Designing a minibinder for ribosomal protein S1p

The target is the bacterial small-subunit ribosomal protein S1p, possibly a single domain of it.

Target sequence: MSENANNENNDLLDALNSVSEVNVGDVVSAEVLAIDDNQQLIVGIEGAGVEGVVPQRELASDQDVKDIKIGDKLQLVVTSRIGSDKEGGSYLLSSRRYKLVRFGTN

Starting binder: SKEELKEEFKKEVEKLLEKNKRYSKKMKEKFLDELLEYADKMPEKLVREYLEYVKSGKPKKKPYRLLTEAKAGVKLQERKKQ

Folding the sequences together gives this model.
Amino acid sequence: MSENANNENNDLLDALNSVSEVNVGDVVSAEVLAIDDNQQLIVGIEGAGVEGVVPQRELASDQDVKDIKIGDKLQLVVTSRIGSDKEGGSYLLSSRRYKLVRFGTN
Amino acid sequence: SKEELKEEFKKEVEKLLEKNKRYSKKMKEKFLDELLEYADKMPEKLVREYLEYVKSGKPKKKPYRLLTEAKAGVKLQERKKQ
Repeated sequence: MSENANNENNDLLDALNSVSEVNVGDVVSAEVLAIDDNQQLIVGIEGAGVEGVVPQRELASDQDVKDIKIGDKLQLVVTSRIGSDKEGGSYLLSSRRYKLVRFGTN
Repeated sequence: SKEELKEEFKKEVEKLLEKNKRYSKKMKEKFLDELLEYADKMPEKLVREYLEYVKSGKPKKKPYRLLTEAKAGVKLQERKKQ
């Protein structure tokens, strides 16, 4: 057992363990990484480093995919988990649901 | 040396980015540039650890996750200096 290497705190493992966890229902900040041929947003969830998908139908009524650019930041709600962790895991995300959470029924 | 490790890291990250079919070439260049900036801020030992991590295939073809993890690594190194 390489105890001496572990005395350096195994800095990689510490970094891997320090990324945020993502749970269904969370409000997250995400960056647009790509827009696919179906006009879905492929986003990166900040802090967690997990990709997610925003279907076009989950954009808010005042958002249009044509106005969204690579690198834009969005506030989103995690609506479900898709894909296995072996494929890197992914999430469905919603701007429409975020607007409801943020501004409520009021 | 750290420069040799960084060059090997660059090559392995490029292989990871090639597997991603969703990102544009410009986005892949951005990811690579940012990862190399983080590597510049790491001690040689940590760069070696990230190199072995990427070579292992455990990042699972996820450039954005690797970027997030590298940023966390730099932040923890800065904490150790304080």

The 82-residue binder meets two main surfaces. Its helices 3 and 4 lie against the target helix carrying D11, L12, D14, A15 and L16. Binder Y23, M27 and F31 gather around target L33 on a strand, while binder Y64 reaches L33, G44, I45 and G49. Binder K30, K45 and K80 form salt bridges with target E31, E8 and D11, respectively.

All structures and binding effects here come from computation, and none is an experimental finding. Each step mutates the working design, meaning the best binder so far.

Step 1. Problem: What does K30Y/G73N/L76E do to the starting design? Solution: Predicted binding is much weaker, and no reliable pose emerges. Binder K30 in helix 2 had paired with target E31, and binder L76 in helix 4 had rested on target D14 and A15. Losing a salt bridge and adding an acid near D14 could both hurt. The mutations are dropped.

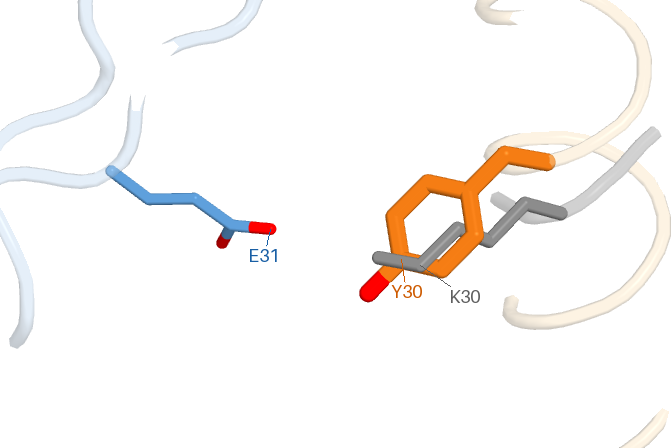
K30Y beside target E31, with the old side chain gray, the new one orange and target residues blue. Each close-up shows one of several predicted models, with close polar atoms joined by dashes; some don't hold up in repeat predictions, and the text doesn't count them.

Step 2. Problem: How does K80E, in helix 4, fare? Solution: It is predicted to diminish binding. The salt bridge to target D11 gives way to two neighboring negative charges, which probably repel. K80 stays.

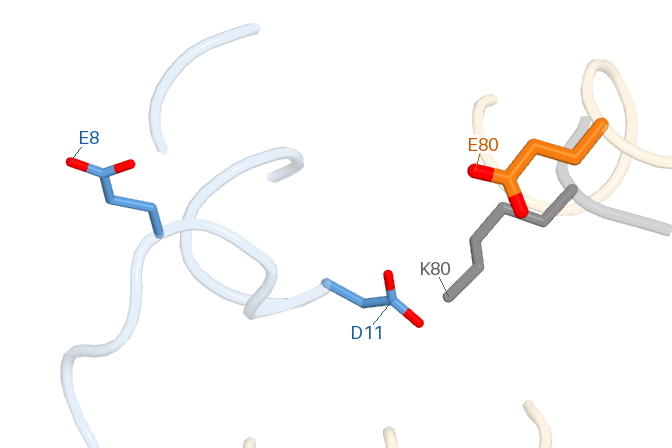
K80E with target E8 and D11.

Step 3. Problem: What about K45E, in helix 3? Solution: Predicted binding is weaker. The lysine lay against target E8 and paired with its charge, whereas glutamate makes no lasting contact. The lost attraction is the likely cost, and K45 stays.

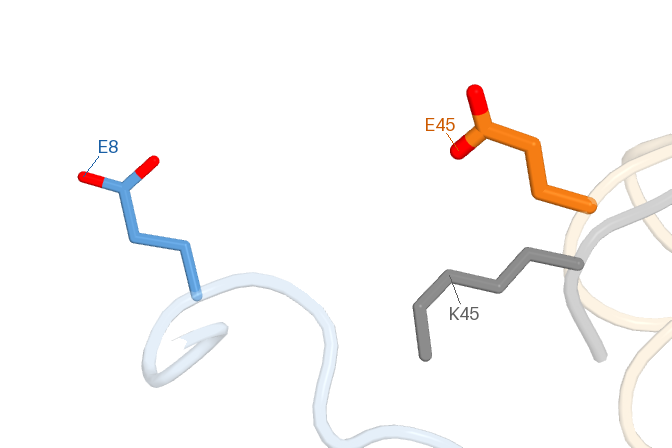
K45E with target E8.

Step 4. Problem: What follows from L46T/Y53N/K60T/L76R? Solution: The set is predicted to diminish binding sharply and is discarded. No dependable pose is found. Binder L46 and Y53 in helix 3 both covered target L12, so smaller polar replacements may strip away hydrophobic packing, though no mutation is isolated.

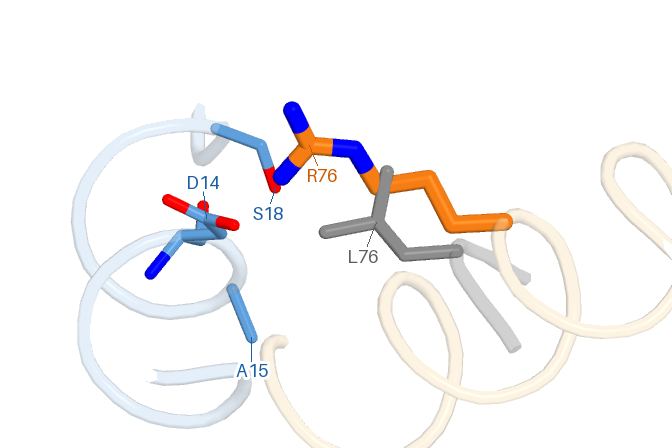
L76R, overlaid on the earlier pose, with target D14, A15 and S18.

Step 5. Problem: How does Y64V, in helix 4, compare? Solution: Predicted binding weakens. Valine keeps target L33 and G49 and adds V50, but loses G44 and I45. It seems too short to cover this glycine-rich surface, so Y64 stays.

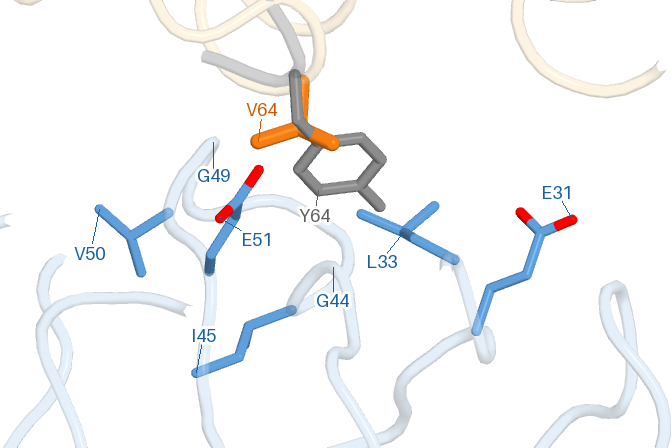
Y64V with target L33, G44, I45, G49 and V50.

Step 6. Problem: What is the effect of L5A/Y50M/Y53L/K80R? Solution: Predicted binding falls steeply, with no trustworthy pose. Two binder rings that lay on target L12 are removed, a plausible cause, although shrinking L5 in helix 1 might also disturb the binder's fold. Nothing is kept.

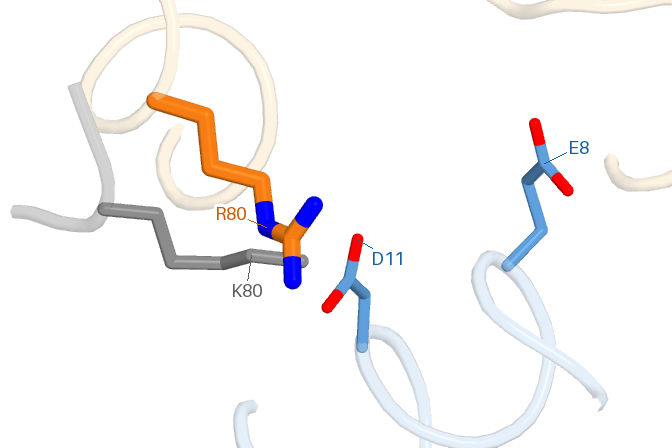
K80R with target E8 and D11.

Step 7. Problem: What does Y50F/Y64W/A72N/K80R do? Solution: It is predicted to boost binding and becomes the working design. Binder F50 still covers target L12. The broader W64 adds target E31, E46 and V50 and hydrogen-bonds to the I45 backbone. Binder N72 bonds to the target S18 backbone, and R80 bridges target D14 as well as D11. Any of these may contribute, despite a lost backbone bond between binder R65 and target G49.

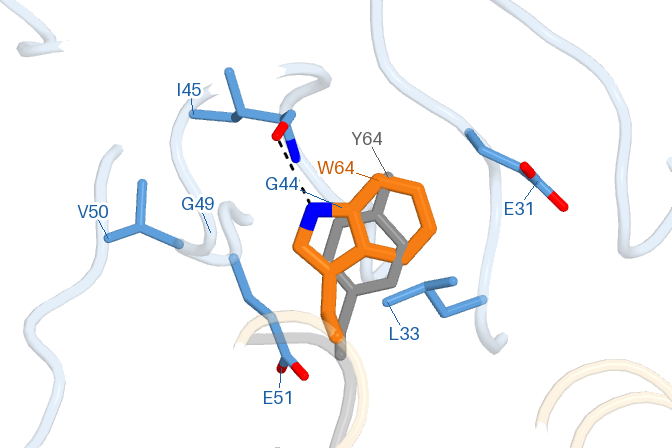
Y64W with target E31, L33, G44, I45, G49 and V50.

Step 8. Problem: How does R65K/N72E/L76K, all in helix 4, fare? Solution: Predicted binding is weaker, and the pose shifts. Binder K65 gains hydrogen bonds to target A15 and S18, but binder positions 72 and 76 lose their hold on that helix, and binder Y53 leaves target L12. The losses apparently outweigh the gains, so the set is dropped.

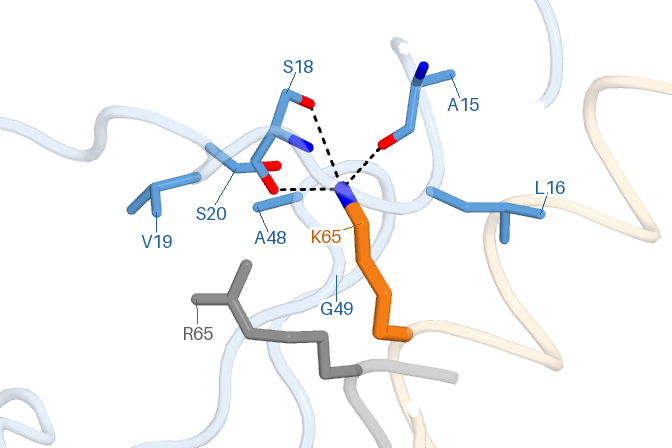
R65K with target A15, L16, S18 and G49.

Step 9. Problem: What comes of S24P, in a binder loop? Solution: Predicted binding is stronger, and P24 is carried forward. Serine only grazed target I70, while proline settles against both A34 and I70. Its nonpolar ring probably suits this patch and may also stiffen the loop.

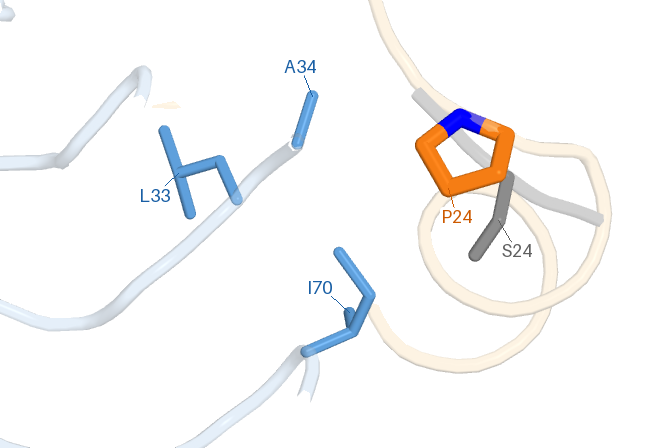
S24P with target L33, A34 and I70.

Step 10. Problem: What about W64Q/R65H/E69D? Solution: Predicted binding is far weaker, leaving no credible pose. Losing the broad contact of binder W64 around target G44 and I45 is a likely reason, but the positions facing target G49 and L16 change too. The working design stands.

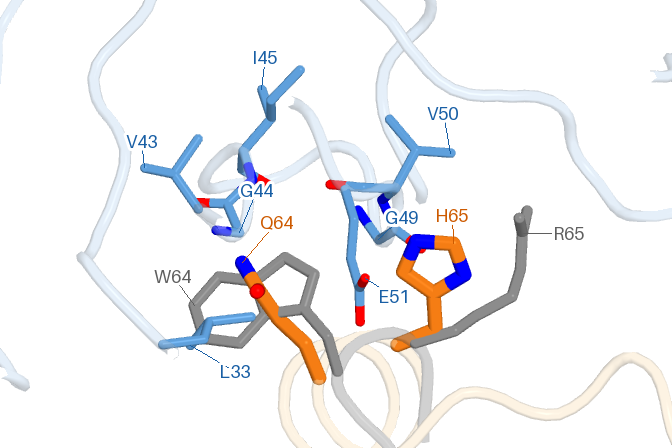
W64Q/R65H, overlaid on the earlier pose, with target L33, G44, I45 and G49.

Step 11. Problem: How does K62A/W64Y/N72A/G73A compare? Solution: It is predicted to diminish binding greatly and is set aside. Binder Y64 reaches only target L33, G44 and G49, losing the bond to I45, and binder A72 loses target S18. Both reverse mutations from step 7, suggesting their value, though the other two alanines cloud that reading.

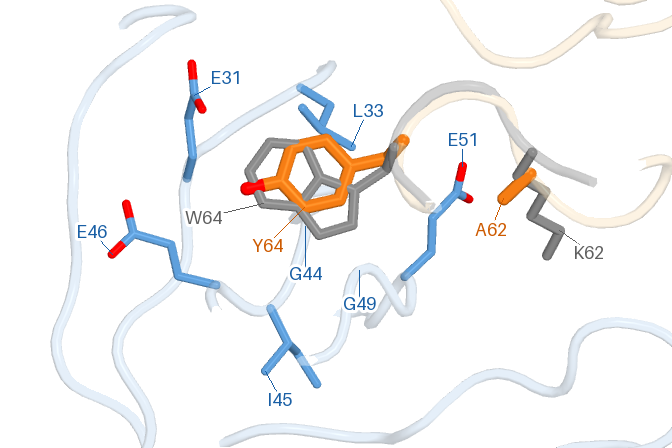
W64Y/K62A with target L33, G44, I45, G49 and E51.

Step 12. Problem: What is the effect of N20E/E69V/L76N? Solution: Predicted binding strengthens, and all three are kept. Binder V69 packs against target A15 as well as L16, a natural match for a nonpolar side chain. Binder N76 trades contact with target D14 for a hydrogen bond to S18. These gains may offset placing binder E20 near the like charge of target E51.

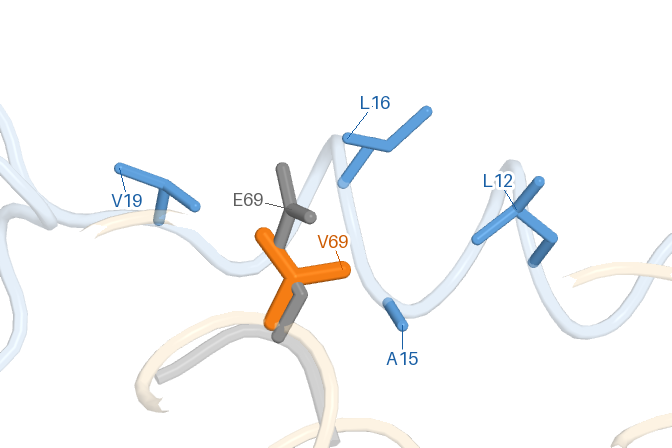
E69V with target A15 and L16.

Step 13. Problem: What follows from Y23K/L46Y/G73L? Solution: Predicted binding drops heavily, and no pose can be trusted. Binder loop residue Y23 had touched target L33 and hydrogen-bonded to E51. Its loss could be responsible, as could crowding of the target helix by the larger residues at binder 46 and 73. None is retained.

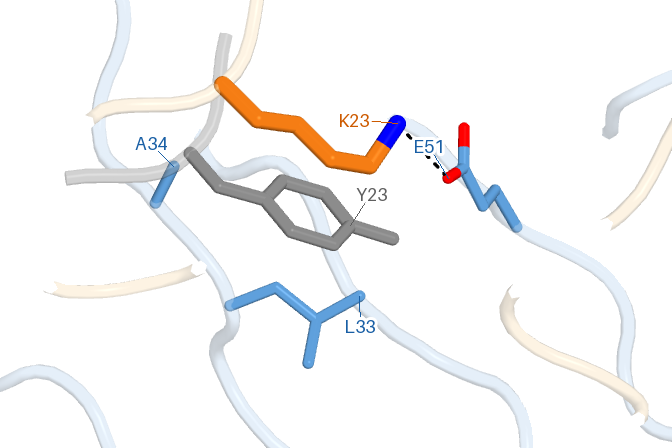
Y23K with target L33, A34 and E51.

Step 14. Problem: What does L16V/P59V/R65L/L67H do to the binder? Solution: It is predicted to boost binding and becomes the working design. Only position 65 steadily touches the target, with leucine resting on G49 as arginine did. Elsewhere, binder T68 gains a bond to the target G49 backbone, and binder R22 meets target I42. The mutated residues' own contacts do not explain the gain.

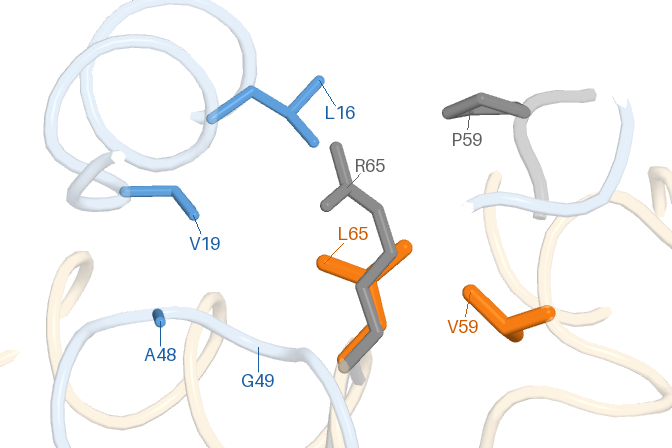
R65L/P59V with target L16, V19, A48 and G49.

Step 15. Problem: How does F31Y/E49P/Y53W fare? Solution: Predicted binding is weaker, so the set is dropped. Binder W53 keeps target L12 and L16, while Y31 loses a faint contact with target L33. Binder P49 cannot make the hydrogen bond that E49 made to the target L12 backbone, and it may distort helix 3.

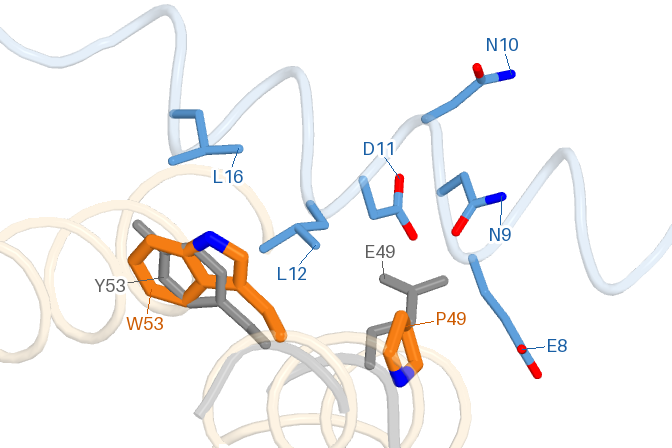
E49P/Y53W with target E8, L12 and L16.

Step 16. Problem: What about L46V, in helix 3? Solution: Predicted binding is essentially unchanged. The shorter valine keeps target D11 but loses L12, which suggests that this particular contact is dispensable. L46 stays.

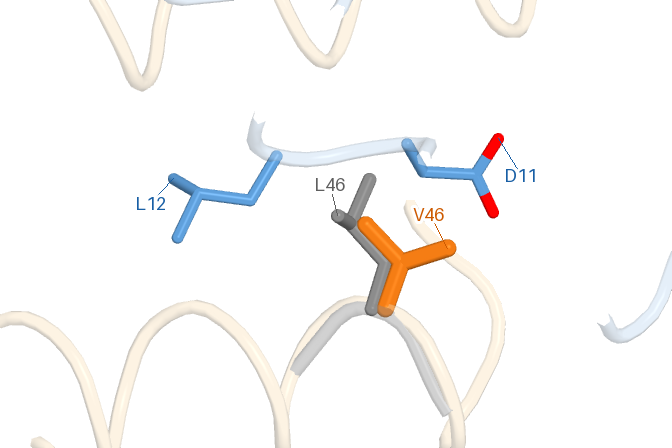
L46V with target D11 and L12.

Step 17. Problem: How does L36I/D40E/A70L/Q77L compare? Solution: It is predicted to diminish binding and is not kept. Only position 77 contacts the target, and leucine cannot replace glutamine's hydrogen bond to D11. Binder E49 also loses its bond to target L12. The other three mutations could act through the fold.

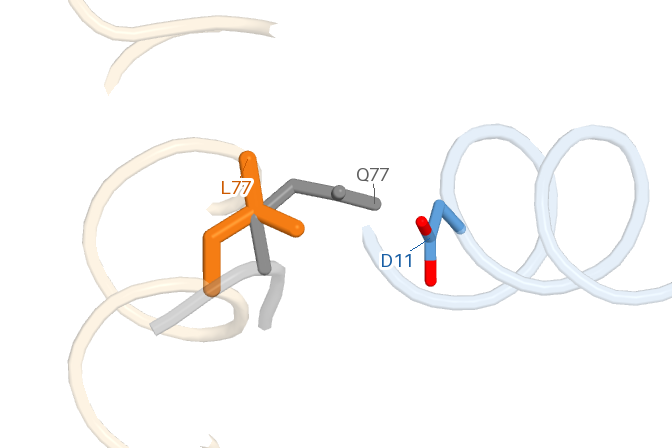
Q77L with target D11.

Step 18. Problem: What comes of G73D, in helix 4? Solution: Predicted binding is much weaker. Glycine just brushed target A15, and aspartate brushes both A15 and D11, while binder E49 loses its bond to target L12. Such light contacts explain little, though added bulk and negative charge near D11 may unsettle the helices. G73 stays.

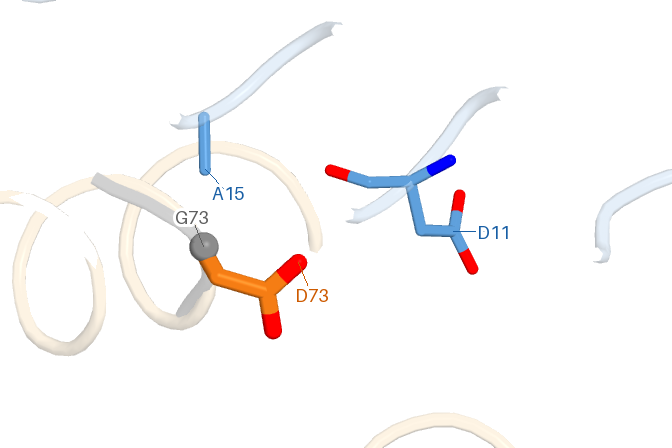
G73D with target D11 and A15.

The best design overall comes from step 14 and includes the mutations of steps 7, 9 and 12. Its modelled interface is confident, and its predicted binding is far stronger than the starting design's.

Final binder: SKEELKEEFKKEVEKVLEKEKRYPKKMKEKFLDELLEYADKMPEKLVREFLEYVKSGKVKKKPWLLHTVAKNGVKNQERRKQ

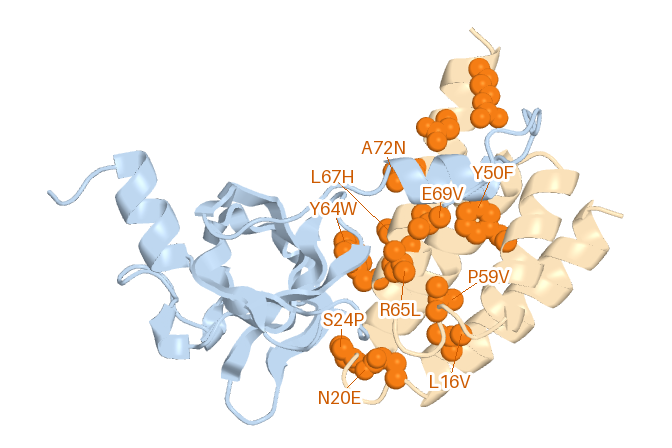
The final complex, with the target pale blue, the binder pale orange and side chains that differ from the start as orange spheres.

On the target's strands and loops, the predictions favor a large aromatic at binder 64, with tryptophan spanning target L33, G44, I45, G49 and V50. Proline suits binder 24, against target A34 and I70, while binder Y23 links target L33 and E51.

Along the target helix, they favor nonpolar cover for L12, A15 and L16, supplied by binder F50, Y53 and V69, with leucine or valine tolerated at binder 46. Hydrogen-bonding side chains line the edges: binder E49 to the target L12 backbone, N72 and N76 toward target A15 and S18, and Q77 to target D11. Binder 80 suits a positive charge facing target D11 and D14. Many of these preferences rest on grouped mutations.

The clearest things to avoid, each predicted to weaken binding alone, are glutamate at binder 45 or 80, valine at 64 and aspartate at 73, where glycine remains the safest choice.